Designing a minibinder for the regulatory B subunit of protein phosphatase 2A

A phenylalanine sits almost at the beginning of the target chain, at one end of a largely helical site that mixes greasy and charged side chains. The target is a regulatory B subunit of protein phosphatase 2A, possibly just one domain of it, and a 63-residue minibinder meets it with two helices. All structures and binding outcomes here are computed rather than measured, so they may be mistaken.

Target sequence: MFLGEIEEILDVIEPSQFQRIEEDLFRQIAKCVSSPHFQVAERALYFWNNEYIMNLIEENSNVVLPIMFPALYRISKEHWNQTIVALVYNVLKTFMEMNSKLFDELTANYKSERQKEKKKEKDREDLWKKLDRLEMSNRRNKKS

Starting binder: SNARRRAINRGLERRLRRFQRMLARLLAADRGGASREAIRMRRLRIKIILVIIEDHREKIAAN

Co-folded model of the target and the binder:
Amino acid sequence: MFLGEIEEILDVIEPSQFQRIEEDLFRQIAKCVSSPHFQVAERALYFWNNEYIMNLIEENSNVVLPIMFPALYRISKEHWNQTIVALVYNVLKTFMEMNSKLFDELTANYKSERQKEKKKEKDREDLWKKLDRLEMSNRRNKKS
Amino acid sequence: SNARRRAINRGLERRLRRFQRMLARLLAADRGGASREAIRMRRLRIKIILVIIEDHREKIAAN
Repeated sequence: MFLGEIEEILDVIEPSQFQRIEEDLFRQIAKCVSSPHFQVAERALYFWNNEYIMNLIEENSNVVLPIMFPALYRISKEHWNQTIVALVYNVLKTFMEMNSKLFDELTANYKSERQKEKKKEKDREDLWKKLDRLEMSNRRNKKS
Repeated sequence: SNARRRAINRGLERRLRRFQRMLARLLAADRGGASREAIRMRRLRIKIILVIIEDHREKIAAN
């Protein structure tokens, strides 16, 4: 519902005006796509059915695609909801057709950043295990 | 010519008034108790309309 009102404004926006707000707009749309609420995520994905908006996105793909890609690619790989995953695949296919070189670059960058995040998670997990062992040792000392 | 410039400005002013009315309606429709998402989306709509209004004002001033 909220996105429908924004879509009405975008239907009459000029391309130069779109460029001034595209970053804020698509950062918010990426949040909507990532929403745990199915109806919010689904509605956000319907933006890509609007021919005029798609033309604006294509002309600004170097800005819009990097903003949207992490959220969309993650959903496609983590199988959060099969109906949403199917809609996300359609959007990702459109991105690939729109700018295949950028799409390949974003895919490679996401995989690199994901590996860094997994390492950080493992390092934090290892730290918690170490702290947990120290806490157990302190308990034994106090009881004895 | 001056006539052409005035015609262009009348068109820009008509569009400006439409967006100003849209902004006024949005501001008057205060939604107390709205979710965090609803608040963010309302702010985004306001920002977009303000950018469009400012762009029209700049074009009128430059013409």

Each mutant is made from the best design so far and compared with it. Swaps are always in the binder.

1. Problem: Binder I52, in helix 2, rests against target I13 and Q17. Would I52L be a predicted gain or loss for binding? Solution: A loss. The mutant cannot be placed reliably on the target, so contacts offer no explanation. Leucine is equally greasy but branches farther from the backbone, which may matter here.

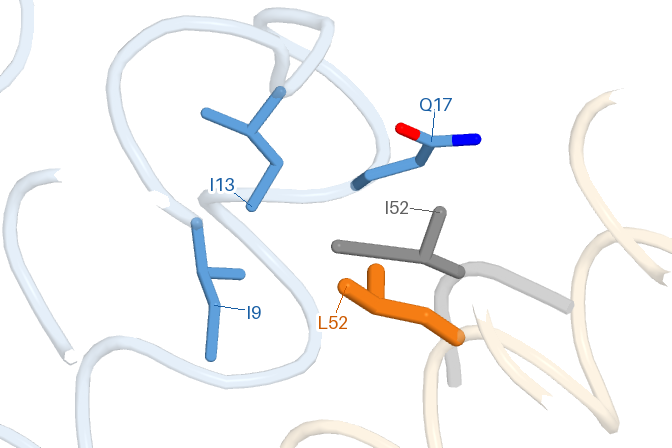
I52L beside target I9, I13 and Q17, with the old side chain gray, the new one orange and target residues blue. Each close-up shows one of several predicted models, with close polar atoms joined by dashes; the description keeps to bonds found in a majority of the models.

2. Problem: Binder R45, in helix 2, lies along target E5, I6 and I9 and forms a salt bridge with E5. Is binding predicted to be better with R45I? Solution: Yes, better, and the swap is carried forward. I45 sits against target F2 and I6, and binder R42 now reaches F2 too. Covering this greasy patch seems worth more than the salt bridge.

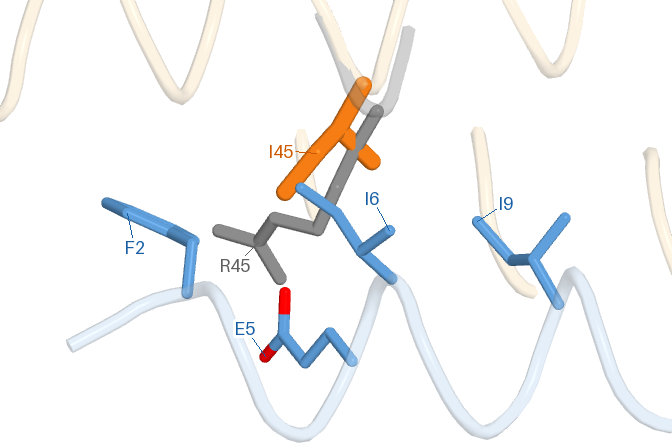
R45I beside target F2, E5, I6 and I9.

3. Problem: In helix 2, binder I48 touches target I21 and L25, while E58 pairs with target R20. Is the I48F, E58R mutant a stronger or weaker predicted binder? Solution: Stronger, and both swaps are kept. F48 retains those neighbors and adds target D24, while R58 puts a positive charge near R20. The larger ring may outweigh that repulsion, though neither swap is tested alone.

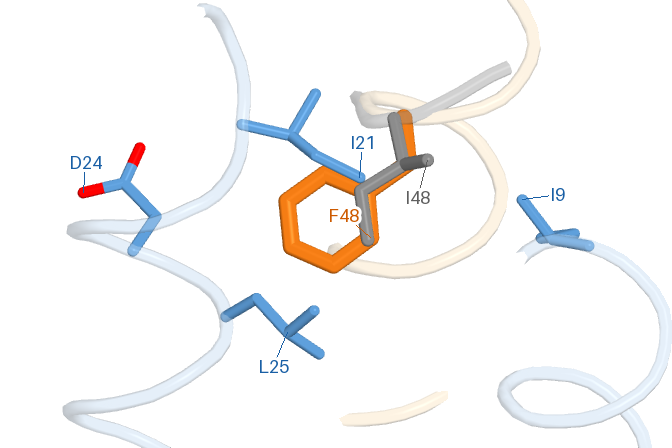
I48F beside target I9, I21, D24 and L25.

4. Problem: In helix 2, binder R40 hydrogen-bonds to target Q28 near the like-charged K31, and I49 leans on target I9. Do R40L and I49T strengthen modelled binding? Solution: No, it gets much weaker. L40 finds no lasting partner, T49 only grazes I9, and binder V51 leaves target R20 and I21. A small polar threonine probably covers I9 poorly, but either swap could be responsible.

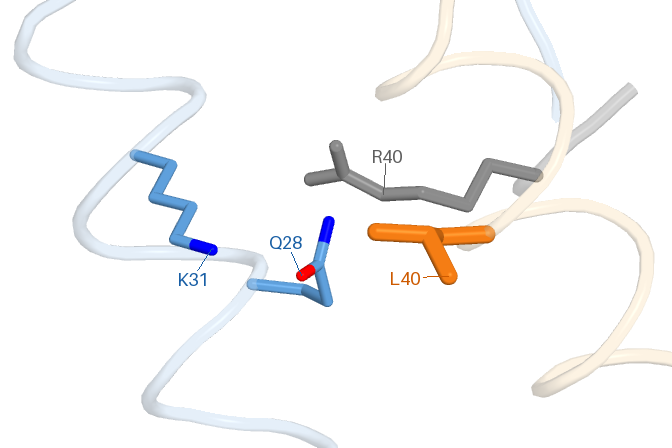
R40L beside target Q28 and K31.

5. Problem: In helix 1, binder L12 brushes target E14, and L26 rests on target F2. Should the L12M, L26Y mutant be expected to bind worse than the best design so far? Solution: Yes, worse. M12 holds no stable contact, and Y26 lies against target E5. Binder M41 loses target I6 and R42 loses F2, so the bulky tyrosine may disturb the nearby packing.

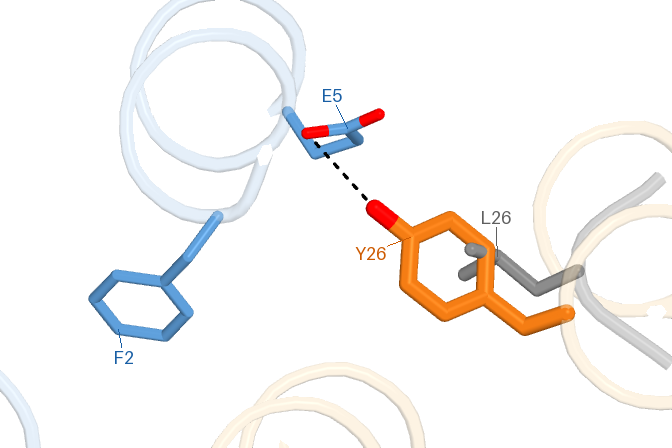
L26Y beside target F2 and E5.

6. Problem: In helix 2, binder L44 meets target Q28, and K59 forms a salt bridge with target E14. Do L44P and K59Y give the target a stronger predicted partner? Solution: No, a far weaker one. P44 scarcely reaches Q28, Y59 has no settled contact, and binder M41 loses target I6 and Q28. Proline probably distorts the helix, and the lost charge pair may add to the cost.

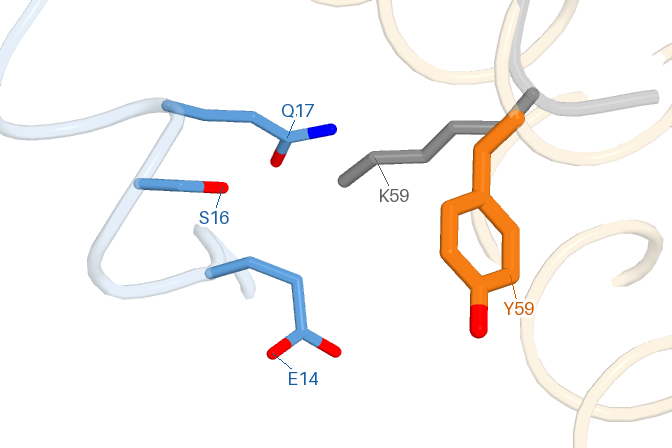
K59Y beside target E14, S16 and Q17.

7. Problem: Binder L26 touches target F2, and F48 covers target I21, D24 and L25. Would L26V with F48H be a predicted gain or loss? Solution: A large loss. V26 only skims target E5, H48 loses L25, and binder V51 again leaves target R20 and I21. Polar histidine plausibly suits this greasy spot less than phenylalanine, though the valine may contribute.

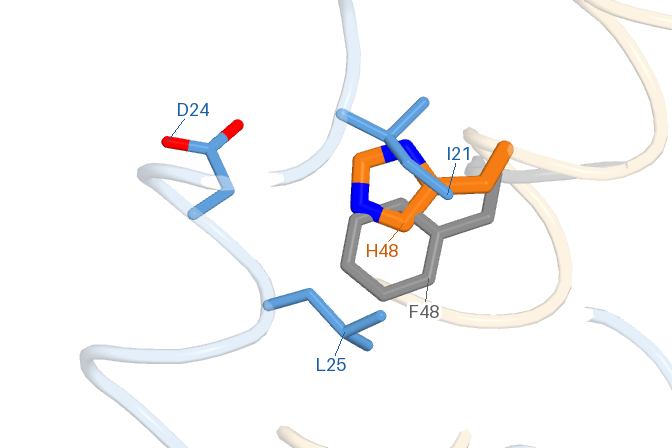
F48H beside target I21, D24 and L25.

8. Problem: Binder F48 sits against target I21, D24 and L25. Is modelled binding better with F48Y alone? Solution: No, far worse. No trustworthy bound arrangement emerges, so the reason is uncertain. Tyrosine adds only a hydroxyl, which may lack room or a hydrogen-bond partner among the greasy side chains.

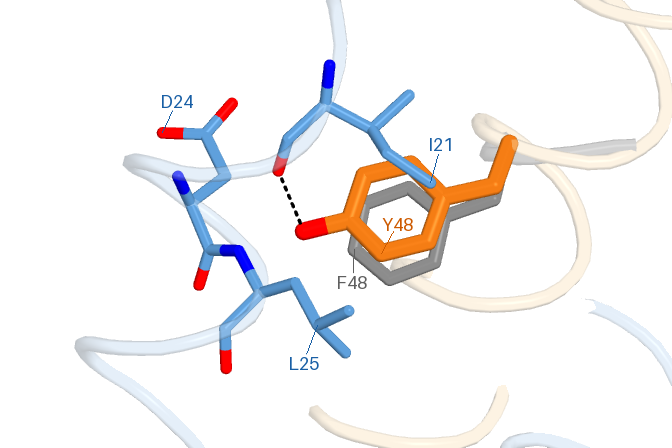
F48Y beside target I21, D24 and L25.

9. Problem: Binder I52 still touches target I13 and Q17. With I45, F48 and R58 now present, is the I52L mutant a stronger or weaker predicted binder? Solution: Much weaker. L52 keeps both neighbors, but binder V51 loses target R20 and I21. Leucine's different branching may change how this stretch of helix settles on the target.

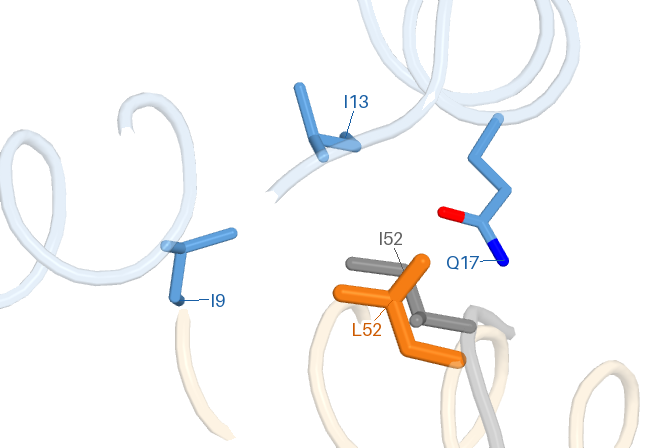
I52L beside target I9, I13 and Q17.

10. Problem: In helix 2, binder A38 grazes target F2, and R40 hydrogen-bonds to target Q28. Do A38I and R40M strengthen predicted binding? Solution: No, it gets much weaker. I38 touches target V40, outside the usual site, and M40 hardly meets Q28. At the other end, binder V51 loses target R20 and I21, and H56 loses its hydrogen bond to target Q17. The added bulk at 38 may shift the whole binder.

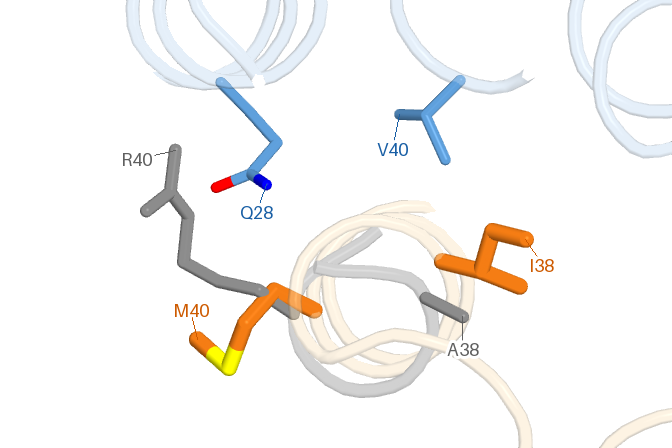
A38I and R40M near target Q28 and V40, with the old binder laid onto the new pose.

11. Problem: In helix 2, binder R42 lies against target F2, and I52 against target I13 and Q17. Should the R42Y, I52T mutant be expected to bind worse? Solution: Yes, far worse. Y42 keeps F2, but T52 retains only Q17, and the salt bridges of helix 1 rearrange. Threonine branches like isoleucine but is smaller and polar, so uncovering I13 is a plausible cost, although the swaps cannot be separated.

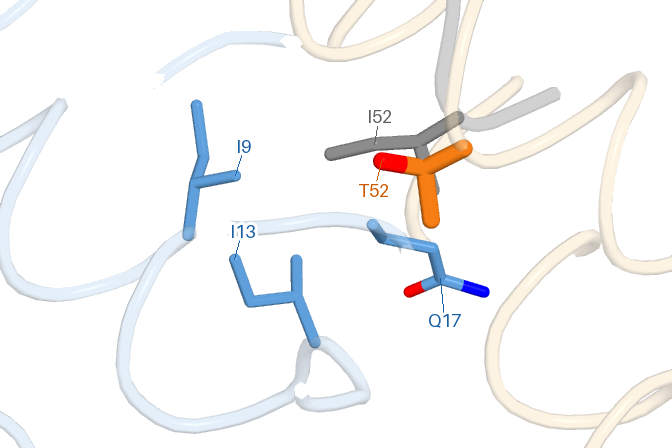
I52T beside target I9, I13 and Q17.

12. Problem: Binder F48 covers target I21, D24 and L25. Binder D55, also in helix 2, hydrogen-bonds to target Q17 and pairs with R20, near the like-charged E14. Do F48M and D55E make a stronger predicted partner? Solution: No, a weaker one. M48 reaches target I6, I9, L10, I21 and L25, but E55 loses Q17 and R20 and presses against E14. Wider greasy contact apparently cannot offset the loss of the rigid ring, the polar pairings, or both.

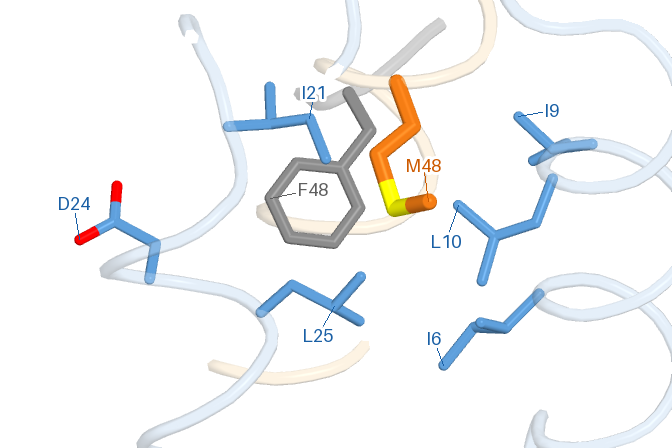
F48M beside target I6, I9, L10, I21, D24 and L25.

13. Problem: Binder F19, in helix 1, rests on target I9 and V12, and R42 on target F2. Would F19Y with R42K be a predicted gain or loss? Solution: Neither, so the swaps are not kept. Y19 holds both neighbors and adds a hydrogen bond to the I9 backbone, while K42 stays on F2. The new bond may simply repay the cost of taking a hydroxyl out of water.

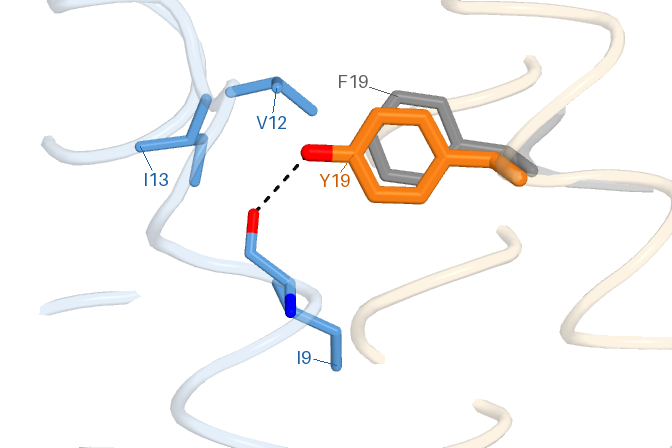
F19Y beside target I9, V12 and I13.

14. Problem: Binder R15, in helix 1, forms a salt bridge with target E14, and I52 touches target I13 and Q17. Is predicted binding better with R15N and I52M? Solution: No, far worse. N15 just brushes target V12. M52 adds target I9 to its neighbors, but binder H56 loses its hydrogen bond to Q17. Both the missing positive charge and methionine's flexibility could be costly.

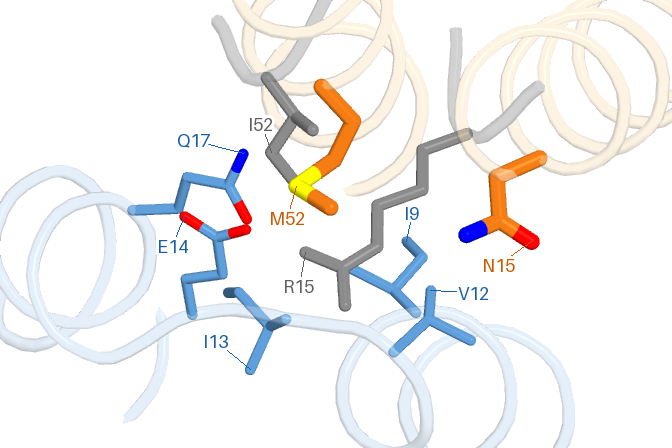
I52M and R15N beside target I9, V12, I13, E14 and Q17.

15. Problem: Binder L26 rests on target F2, and R58 sits near the like-charged target R20. Is the L26T, R58E mutant a stronger or weaker predicted binder? Solution: Neither, it is about on par and is not kept. T26 leaves F2 and only skims target E5, while E58 restores the salt bridge with R20. The effects may cancel, or both may be small.

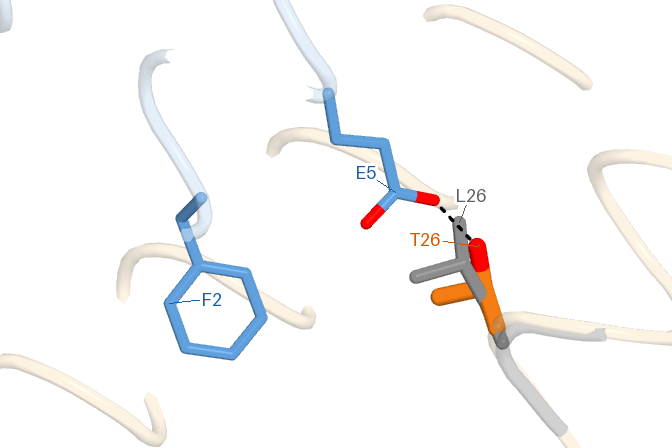
L26T beside target F2 and E5.

16. Problem: Binder M22, in helix 1, lies against target E8 and I9. Does M22I strengthen modelled binding? Solution: No, it gets weaker. I22 touches the same residues, so the contacts do not explain the drop. Methionine's unbranched chain may fit more easily, and it generally favors a helix more than isoleucine does.

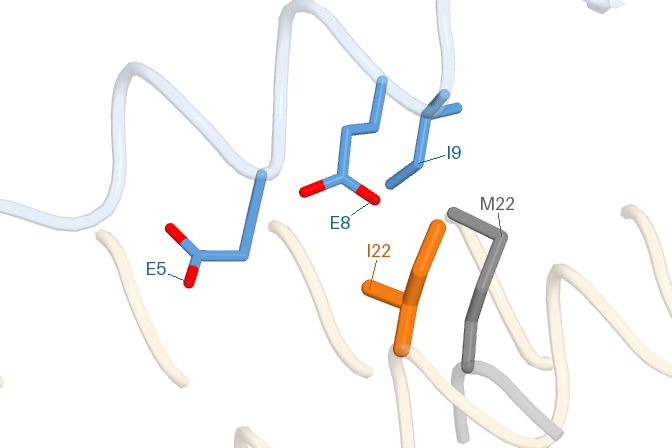
M22I beside target E5, E8 and I9.

17. Problem: Binder M22 touches target E8 and I9, and R58 lies near target R20. Should the M22Y, R58A mutant be expected to bind worse? Solution: Yes, worse. Y22 keeps only I9, and A58 has no lasting contact. Binder R25, L26 and M41 lose target E8, F2 and I6, respectively. This suggests that a rigid ring fits poorly at 22, though the alanine may play a part.

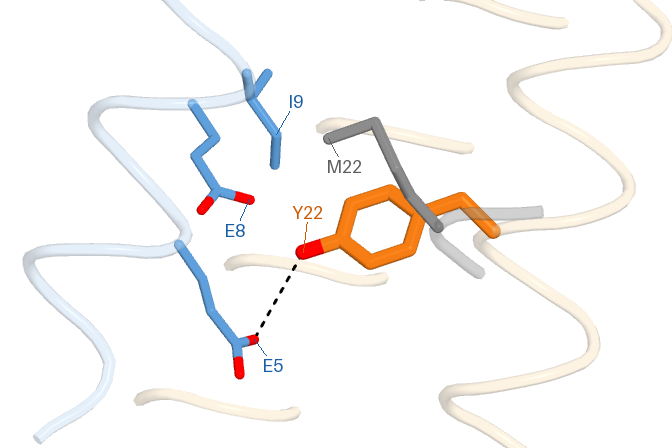
M22Y beside target E5, E8 and I9.

18. Problem: Binder R15 pairs with target E14, and R42 lies against target F2. Do R15K and R42I give the target a stronger predicted partner? Solution: Yes, a far stronger one, and both swaps are carried forward. K15 forms salt bridges with target E5 and E8 and touches I9, while I42 sits on F2. Binder R5 takes over target E14, R18 pairs with E5, and I8 meets V12. Helix 1 seems to settle into better charge pairing while F2 gains a greasier neighbor, but neither swap can claim the credit alone.

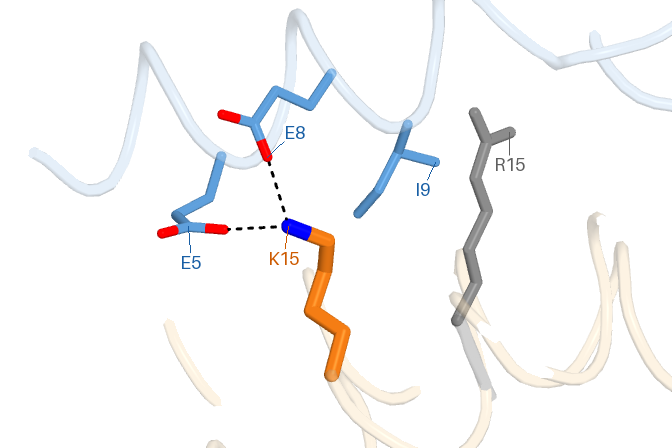
R15K beside target E5, E8 and I9, with the old binder laid onto the new pose.

19. Problem: Binder R40 and R58 sit near the like-charged target K31 and R20, respectively. Would R40I with R58K be a predicted gain or loss? Solution: Neither, and the swaps are not kept. I40 lightly touches target Q28, and K58 has no stable partner. Relieving these repulsions brings no clear benefit, perhaps because they lie at the watery rim of the interface.

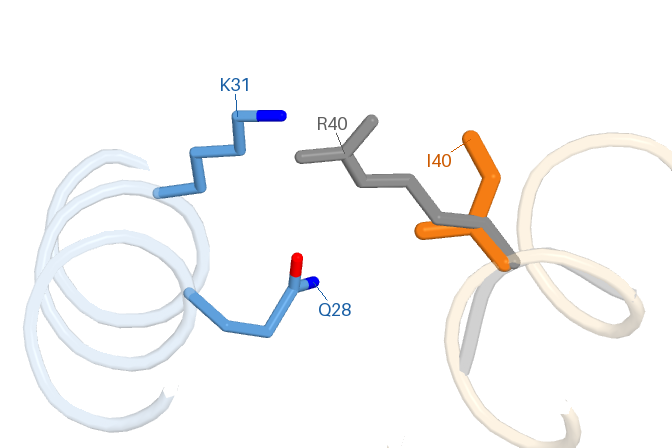
R40I beside target Q28 and K31.

The best design overall is mutant 18, which differs from the start by R15K, R42I, R45I, I48F and E58R. It is predicted to bind far better than the starting binder, and its interface is modelled with confidence.

Final binder: SNARRRAINRGLERKLRRFQRMLARLLAADRGGASREAIRMIRLIIKFILVIIEDHRRKIAAN

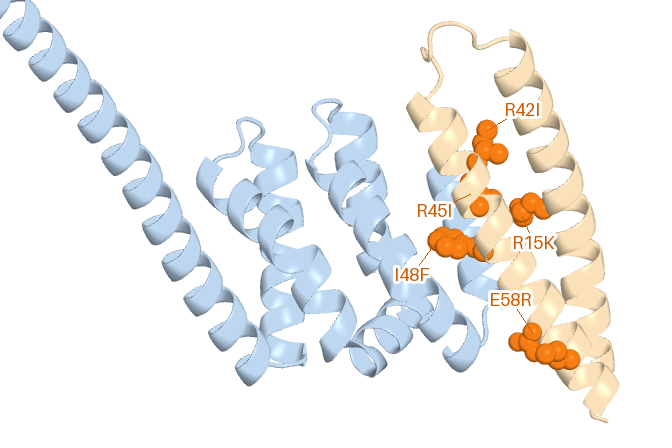
The whole final complex, with the target pale blue, the binder pale orange and the side chains that differ from the start as orange spheres.

On this target, the predictions favor a closely fitted greasy stripe along binder helix 2. Isoleucine at 45 covers target F2 and I6, phenylalanine at 48 covers target I21 and L25, and isoleucine at 52 meets target I13 and Q17. These positions have the clearest evidence, from single swaps. Binder F19, M22, M41 and I42 complete the cover around target F2, I49 meets target I9, and V51 rests on target R20 and I21, contacts that vanish in several of the poorest mutants.

Around that stripe, the predictions favor complementary charges: positive binder residues at 5, 15, 18, 47 and 59 facing target E5, E8, E14 and D24, and aspartate at 55 for target Q17 and R20. Binder positions 40 and 58 appear more forgiving. The predictions argue against polar rings at 48, leucine at 52 and isoleucine at 22. Less certainly, since these come with other swaps, they also disfavor proline within helix 2, threonine at 49 or 52, methionine at 52, and added bulk at 22, 26 or 38.